Researcher: The target is the bacterial UPF0102 protein JGI1_02250: MKKDKGKIGEDIAVKFLSRKGYKILKRNYRYGHGEIDIIAMDKDVLIFVEVRMKLSDKFGSPEDSITIKKREQLKKIANAFIQMNDVNFSECRFDVIGITFKDGKFTINHIENAFQ

The starting nanobody, numbered sequentially along its chain, is: QVQLQESGGGLVQPGGSLRLSCAASGFTFSDEIMYWVRQAPEKGLEWVSTIYQDGIEKYYKDSVKGRFTVSRDNAKNTLYLQMNSLKPEDAAQYYCARPGFYPGVAEGYLYRGQGTQVTVSS

Modeller: All structures and binding effects here are computed predictions, not experimental measurements.

Researcher: The binder's Pro99, in CDR3, rests against target Ile8 and Ile12. Does Pro99Ile affect binding?

Modeller: It seems to: predicted binding improves, and this becomes the parent sequence. Ile99 keeps those contacts and adds target Asp11 and Phe106, probably filling the space better. Binder Tyr52 also gains hydrogen bonds to target Asp11 and Arg27.

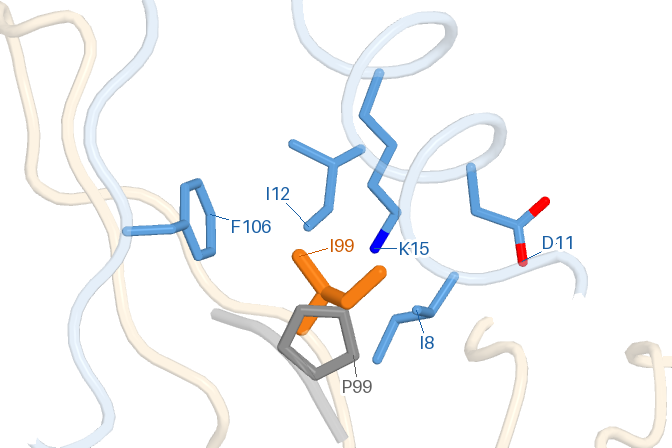
Pro99Ile, with the old side chain gray, the new one orange, and target Ile8, Asp11, Ile12, Lys15 and Phe106 blue. Dashes in these pictures mark polar contacts in a single prediction; the text follows the consensus of the predictions, so the two can differ.

Researcher: Tyr52 makes those bonds from CDR2, while CDR3's Ala106 pairs backbones with target Ile108. With Tyr52Phe and Ala106Glu, is the binder less sticky?

Modeller: Yes, less sticky in the prediction, so the parent sequence stays. Glu106 keeps the pairing and touches target Phe16, but Phe52 has no stable contact. The missing hydroxyl may matter, though either change could be responsible.

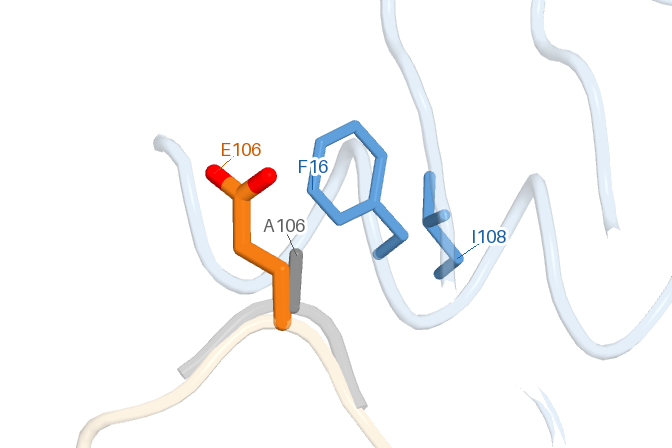
Ala106Glu beside target Phe16 and Ile108.

Researcher: Tyr59 in CDR2 lies against target Lys7. Can Tyr59Glu out-bind the parent sequence?

Modeller: No, it ties in the model and is not kept. Glu59 forms a salt bridge with that lysine, perhaps offset by the loss of binder Tyr52's hydrogen bonds.

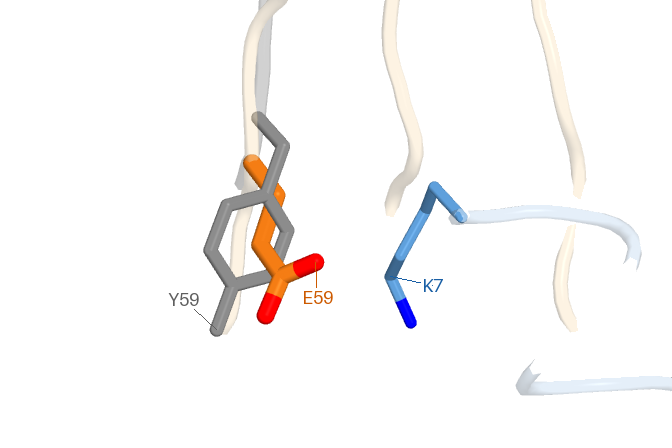
Tyr59Glu beside target Lys7.

Researcher: Val105 in CDR3 only grazes target Arg19. Tell me whether Val105Ile affects binding.

Modeller: It isn't predicted to, so valine stays. Isoleucine makes the same glancing contact, and its extra carbon apparently finds nothing to cover.

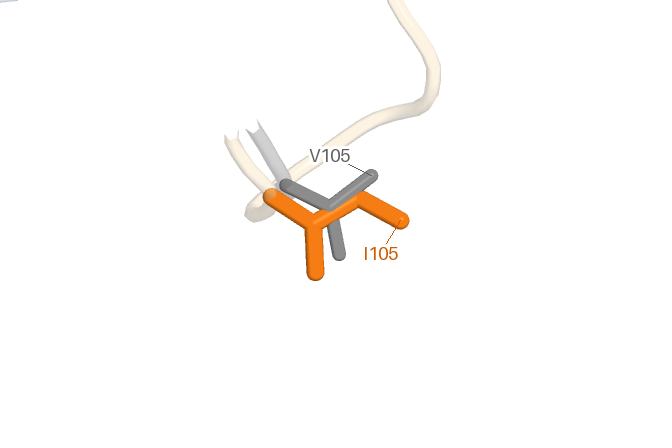
Val105Ile, with no target residue near enough to draw.

Researcher: Gly108 in CDR3 shares a backbone hydrogen bond with target Phe106. Does Gly108Ile make the binder less sticky?

Modeller: Yes, the computed grip weakens, and glycine stays. The bond survives, and the new side chain meets target Ile12, Phe106 and Ile108. However, binder Ile99 and Phe101 lose some existing contacts, suggesting that it crowds its neighbours.

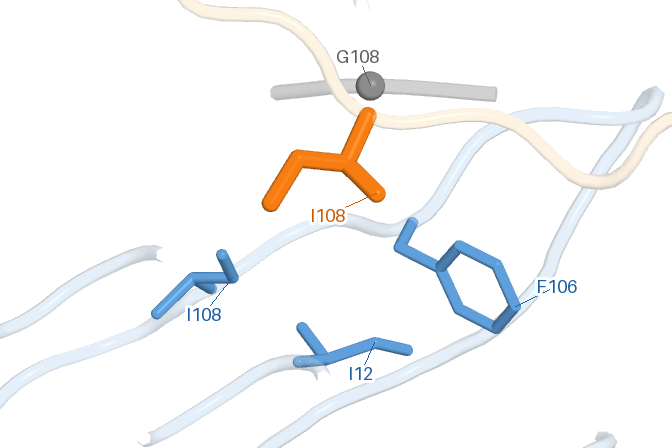
Gly108Ile among target Ile12, Phe106 and Ile108.

Researcher: CDR1's Tyr35 touches target Ile8 and hydrogen-bonds to Asp11, while CDR3's Tyr109 lies against target Gly104 and Lys105. Can Tyr35Phe with Tyr109Lys beat the parent sequence?

Modeller: No, it is predicted to fall far short and is dropped. No reliable bound arrangement emerges. Losing the hydroxyl at 35 or the ring at 109 could matter, but this candidate cannot separate them.

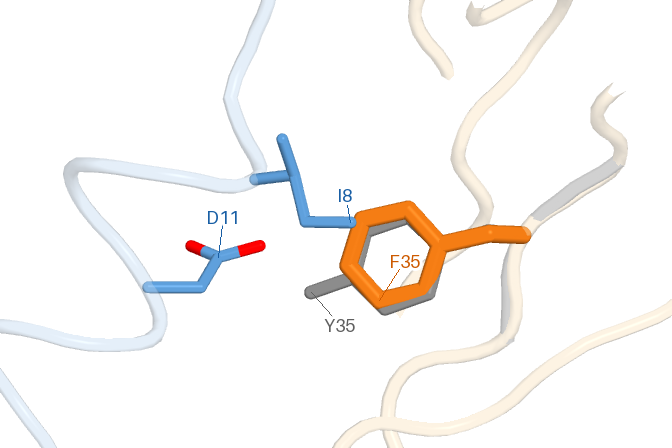
Tyr35Phe laid onto the parent sequence's pose, beside target Ile8 and Asp11.

Researcher: Does Tyr59Gly, removing the ring that leans on target Lys7, affect binding?

Modeller: It seems to: modelled binding weakens, so tyrosine stays. Gly59 hardly reaches the lysine, although binder Glu57 gains a salt bridge to it. Since glutamate is tolerated at 59, the likely need is a side chain that reaches this lysine, aromatic or not.

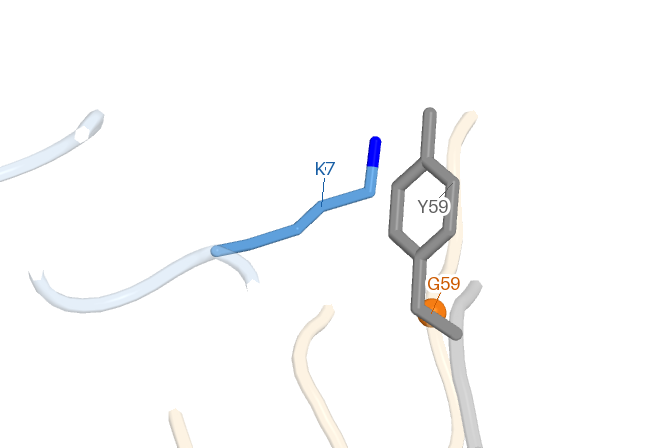
Tyr59Gly beside target Lys7.

Researcher: Back at the glycine paired with target Phe106, does Gly108Arg make the binder less sticky?

Modeller: Yes, far less by prediction, and it is discarded. The model cannot place the binder with confidence. As with isoleucine, lack of room is a plausible cause.

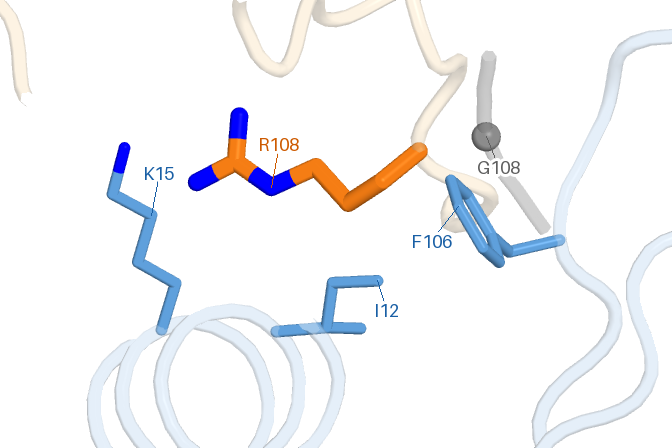
Gly108Arg with target Ile12, Lys15 and Phe106.

Researcher: The binder's Phe101, in CDR3, touches target Ile12, Lys15, Phe16, Arg19, Phe106 and Ile108. Can Phe101Leu out-bind the parent sequence?

Modeller: Yes, it is predicted to, and it becomes the new parent sequence. Leu101 gives up both isoleucines, but binder Val105 gains a backbone hydrogen bond to target Arg19, and binder Ala106 settles against target Ile108. The smaller side chain may let the loop seat better.

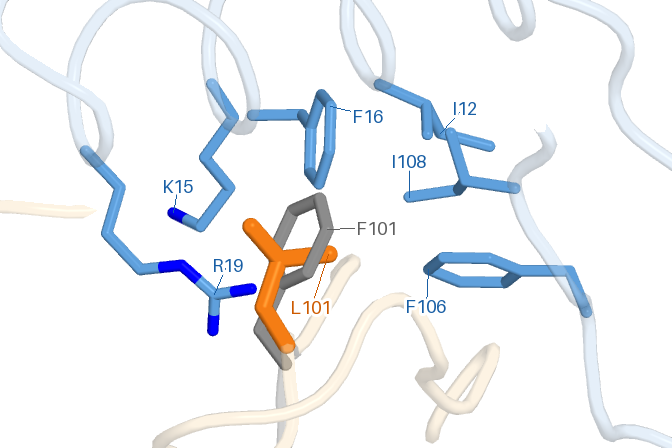
Phe101Leu among target Ile12, Lys15, Phe16, Arg19, Phe106 and Ile108.

Researcher: Binder Leu101 now covers target Lys15, Phe16, Arg19 and Phe106, and binder Val105 bonds to that arginine. Does Leu101Phe with Val105Thr affect binding?

Modeller: It doesn't appear to in the model, so neither is kept. The ring regains target Ile108, while binder positions 102 and 105 lose their backbone bonds to target Arg19. The contacts don't explain why restoring phenylalanine costs nothing here.

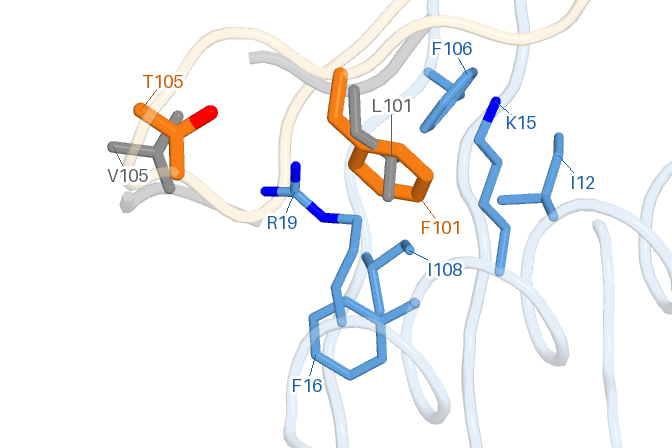
Leu101Phe and Val105Thr with target Lys15, Phe16, Arg19, Phe106 and Ile108.

Researcher: Binder Ala106 nestles against target Phe16 and Ile108, pairing backbones with the latter. Is Ala106Ile less sticky?

Modeller: Yes, predicted binding drops sharply, and alanine stays. The pairing holds, but isoleucine touches target Thr107 instead, and binder Tyr102 and Val105 lose their bonds to target Arg19. The branched side chain probably fits poorly and shifts the loop.

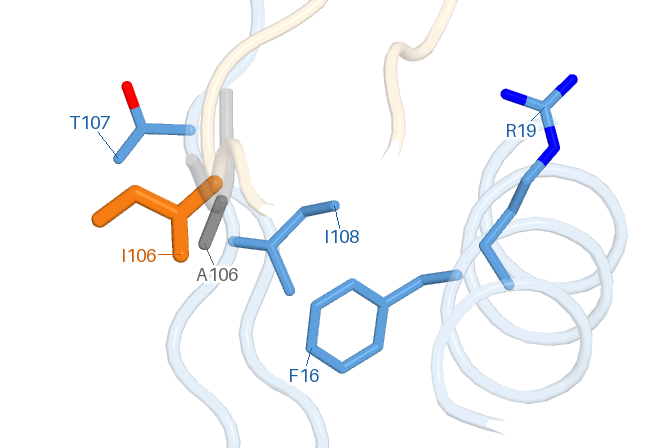
Ala106Ile near target Phe16, Arg19, Thr107 and Ile108.

Researcher: Binder Leu101 and Ala106 both touch target Phe16. Can Leu101Phe with Ala106Leu beat the parent sequence?

Modeller: No, it falls far short in the model and is dropped. Binder Phe101 adds target Ile12 and Ile108, but binder Leu106 retains only its backbone bond to the latter. Phenylalanine is tolerated in earlier candidates, so I suspect the leucine, though it isn't isolated.

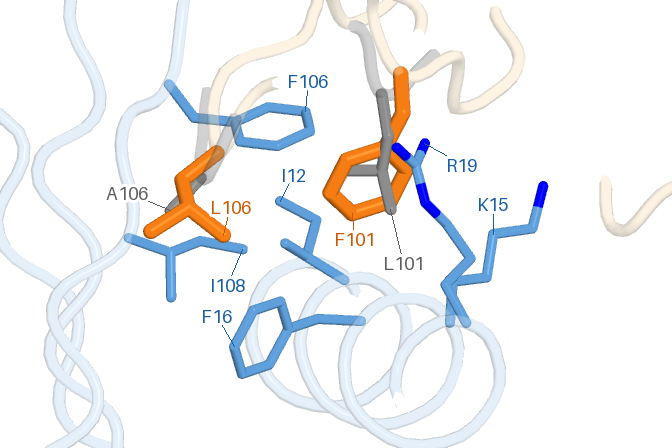
Leu101Phe and Ala106Leu with target Ile12, Phe16, Arg19 and Ile108.

Researcher: In this parent sequence, binder Tyr52 bonds to target Asp11 and Arg27, and binder Ala106 touches target Phe16 and Ile108. Does Tyr52Phe with Ala106Glu affect binding here?

Modeller: It seems to: computed binding weakens greatly, so neither is adopted. Phe52 loses the hydrogen bonds and merely brushes target Lys7 and Arg27. Glu106 keeps alanine's contacts but puts a charge against oily side chains. Either could be costly.

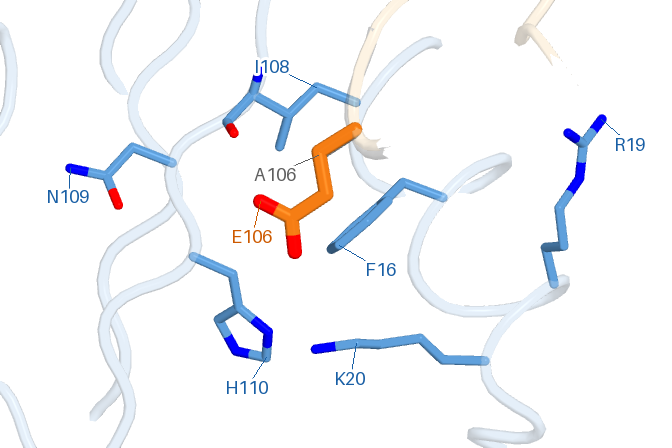
Ala106Glu near target Phe16, Arg19, Lys20, Ile108, Asn109 and His110.

Researcher: At that same spot against target Phe16 and Ile108, does Ala106Tyr make the binder less sticky?

Modeller: Yes, it is expected to, so alanine stays. Tyrosine keeps those contacts, but binder Tyr102 and Val105 again lose their bonds to target Arg19. Bulk probably disturbs the loop, although the smaller isoleucine fares worse, so shape seems to matter too.

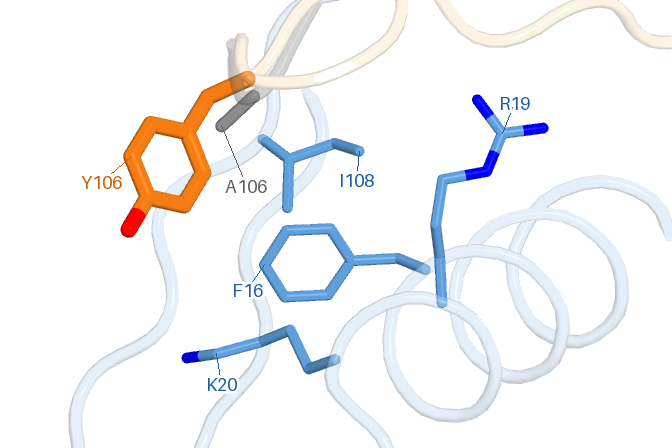
Ala106Tyr near target Phe16, Arg19, Lys20 and Ile108.

Researcher: Binder Tyr59 touches target Lys7, and binder Ile99 now touches target Ile12 and Phe106. Can Tyr59Asp with Ile99Trp out-bind the parent sequence?

Modeller: No, its predicted binding falls short, and it is set aside. Asp59 forms a salt bridge with the lysine, and Trp99 adds target Asp11 and Lys15. However, binder Glu32 loses its salt bridge to target Lys15, and binder Tyr52 its bond to target Arg27. Tryptophan may displace its neighbours, but aspartate could share the blame.

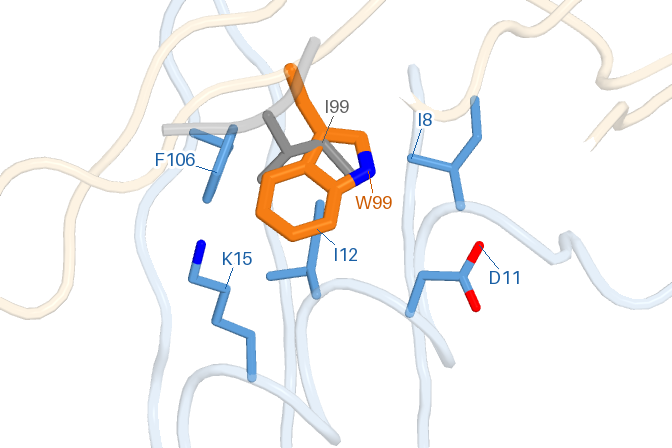
Ile99Trp among target Ile8, Asp11, Ile12, Lys15 and Phe106.

Researcher: In CDR3, Tyr109 rests on target Gly104 and Lys105, while Leu110 touches target Phe101 and pairs backbones with that glycine. Does Tyr109Leu with Leu110Gly affect binding?

Modeller: It seems to: predicted binding is far weaker, and both are dropped. No dependable complex emerges. Trimming both side chains may unfasten this end of the loop, though their separate roles are unresolved.

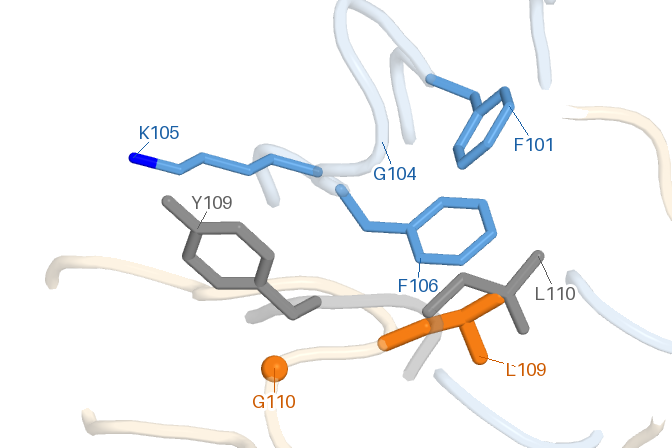
Tyr109Leu and Leu110Gly with target Phe101, Gly104, Lys105 and Phe106.

Researcher: Binder Ile99 touches target Ile12 and Phe106, and CDR3's Tyr102 bonds through its backbone to target Arg19. With Ile99Val and Tyr102Lys, is the binder less sticky?

Modeller: No, it is modelled as stickier, and both changes carry forward. Val99 adds target Asp11 and Lys15, and Lys102 keeps the backbone bond. Binder Tyr52 loses its hydrogen bonds, but binder Thr50 gains one to the backbone of target Gly6, and binder Asp62 forms a salt bridge with target Lys5. The interface may be reseating, and neither change can take sole credit.

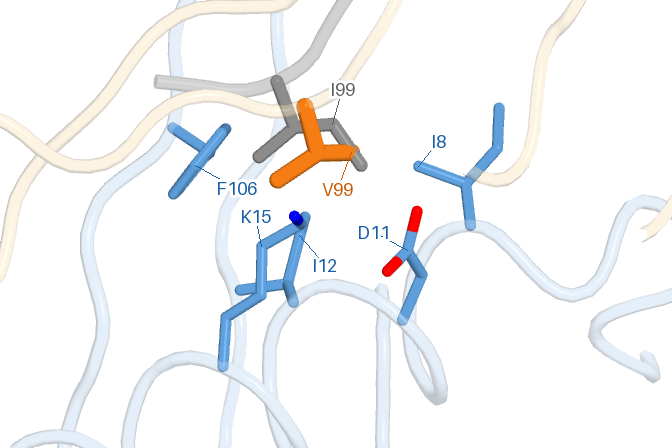
Ile99Val among target Ile8, Asp11, Ile12, Lys15 and Phe106.

Researcher: Which candidate is best overall?

Modeller: The one carrying Pro99Val, Phe101Leu and Tyr102Lys. Its interface is confidently modelled, and its predicted binding is far better than the starting nanobody's.

Its sequence is: QVQLQESGGGLVQPGGSLRLSCAASGFTFSDEIMYWVRQAPEKGLEWVSTIYQDGIEKYYKDSVKGRFTVSRDNAKNTLYLQMNSLKPEDAAQYYCARVGLKPGVAEGYLYRGQGTQVTVSS

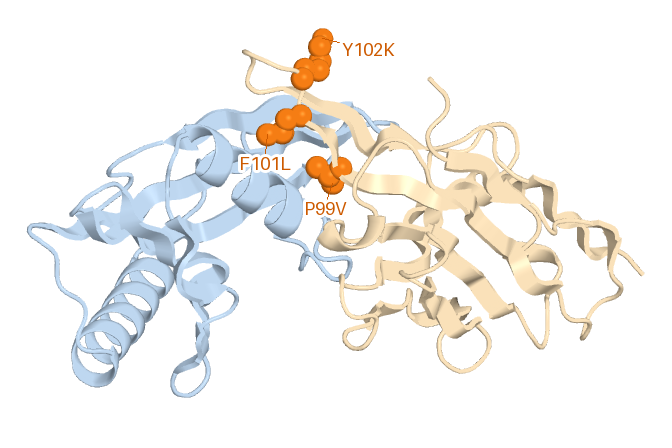
The final complex, with the target pale blue, the binder pale orange and side chains that differ from the start as orange spheres.

Researcher: What does this target want from a binder?

Modeller: The predictions favor a CDR3 whose positions 106, 108 and 110 pair backbones with target Ile108, Phe106 and Gly104, along a strand and its adjoining loop. They prefer alanine at binder 106 and glycine at 108. Against the target helix spanning Asp11 to Arg19, they favor moderate aliphatic side chains, valine or isoleucine at 99 and leucine at 101. Binder positions 102 and 105 hold target Arg19 through their backbones and seem more tolerant.

They also favor tyrosine or glutamate at 59 to reach target Lys7, and keeping binder Tyr35, Tyr52, Tyr109 and Leu110, though evidence for those four comes only from paired changes. Above all, they argue against bulk at 106 and 108, where even added contacts can accompany weaker predicted binding.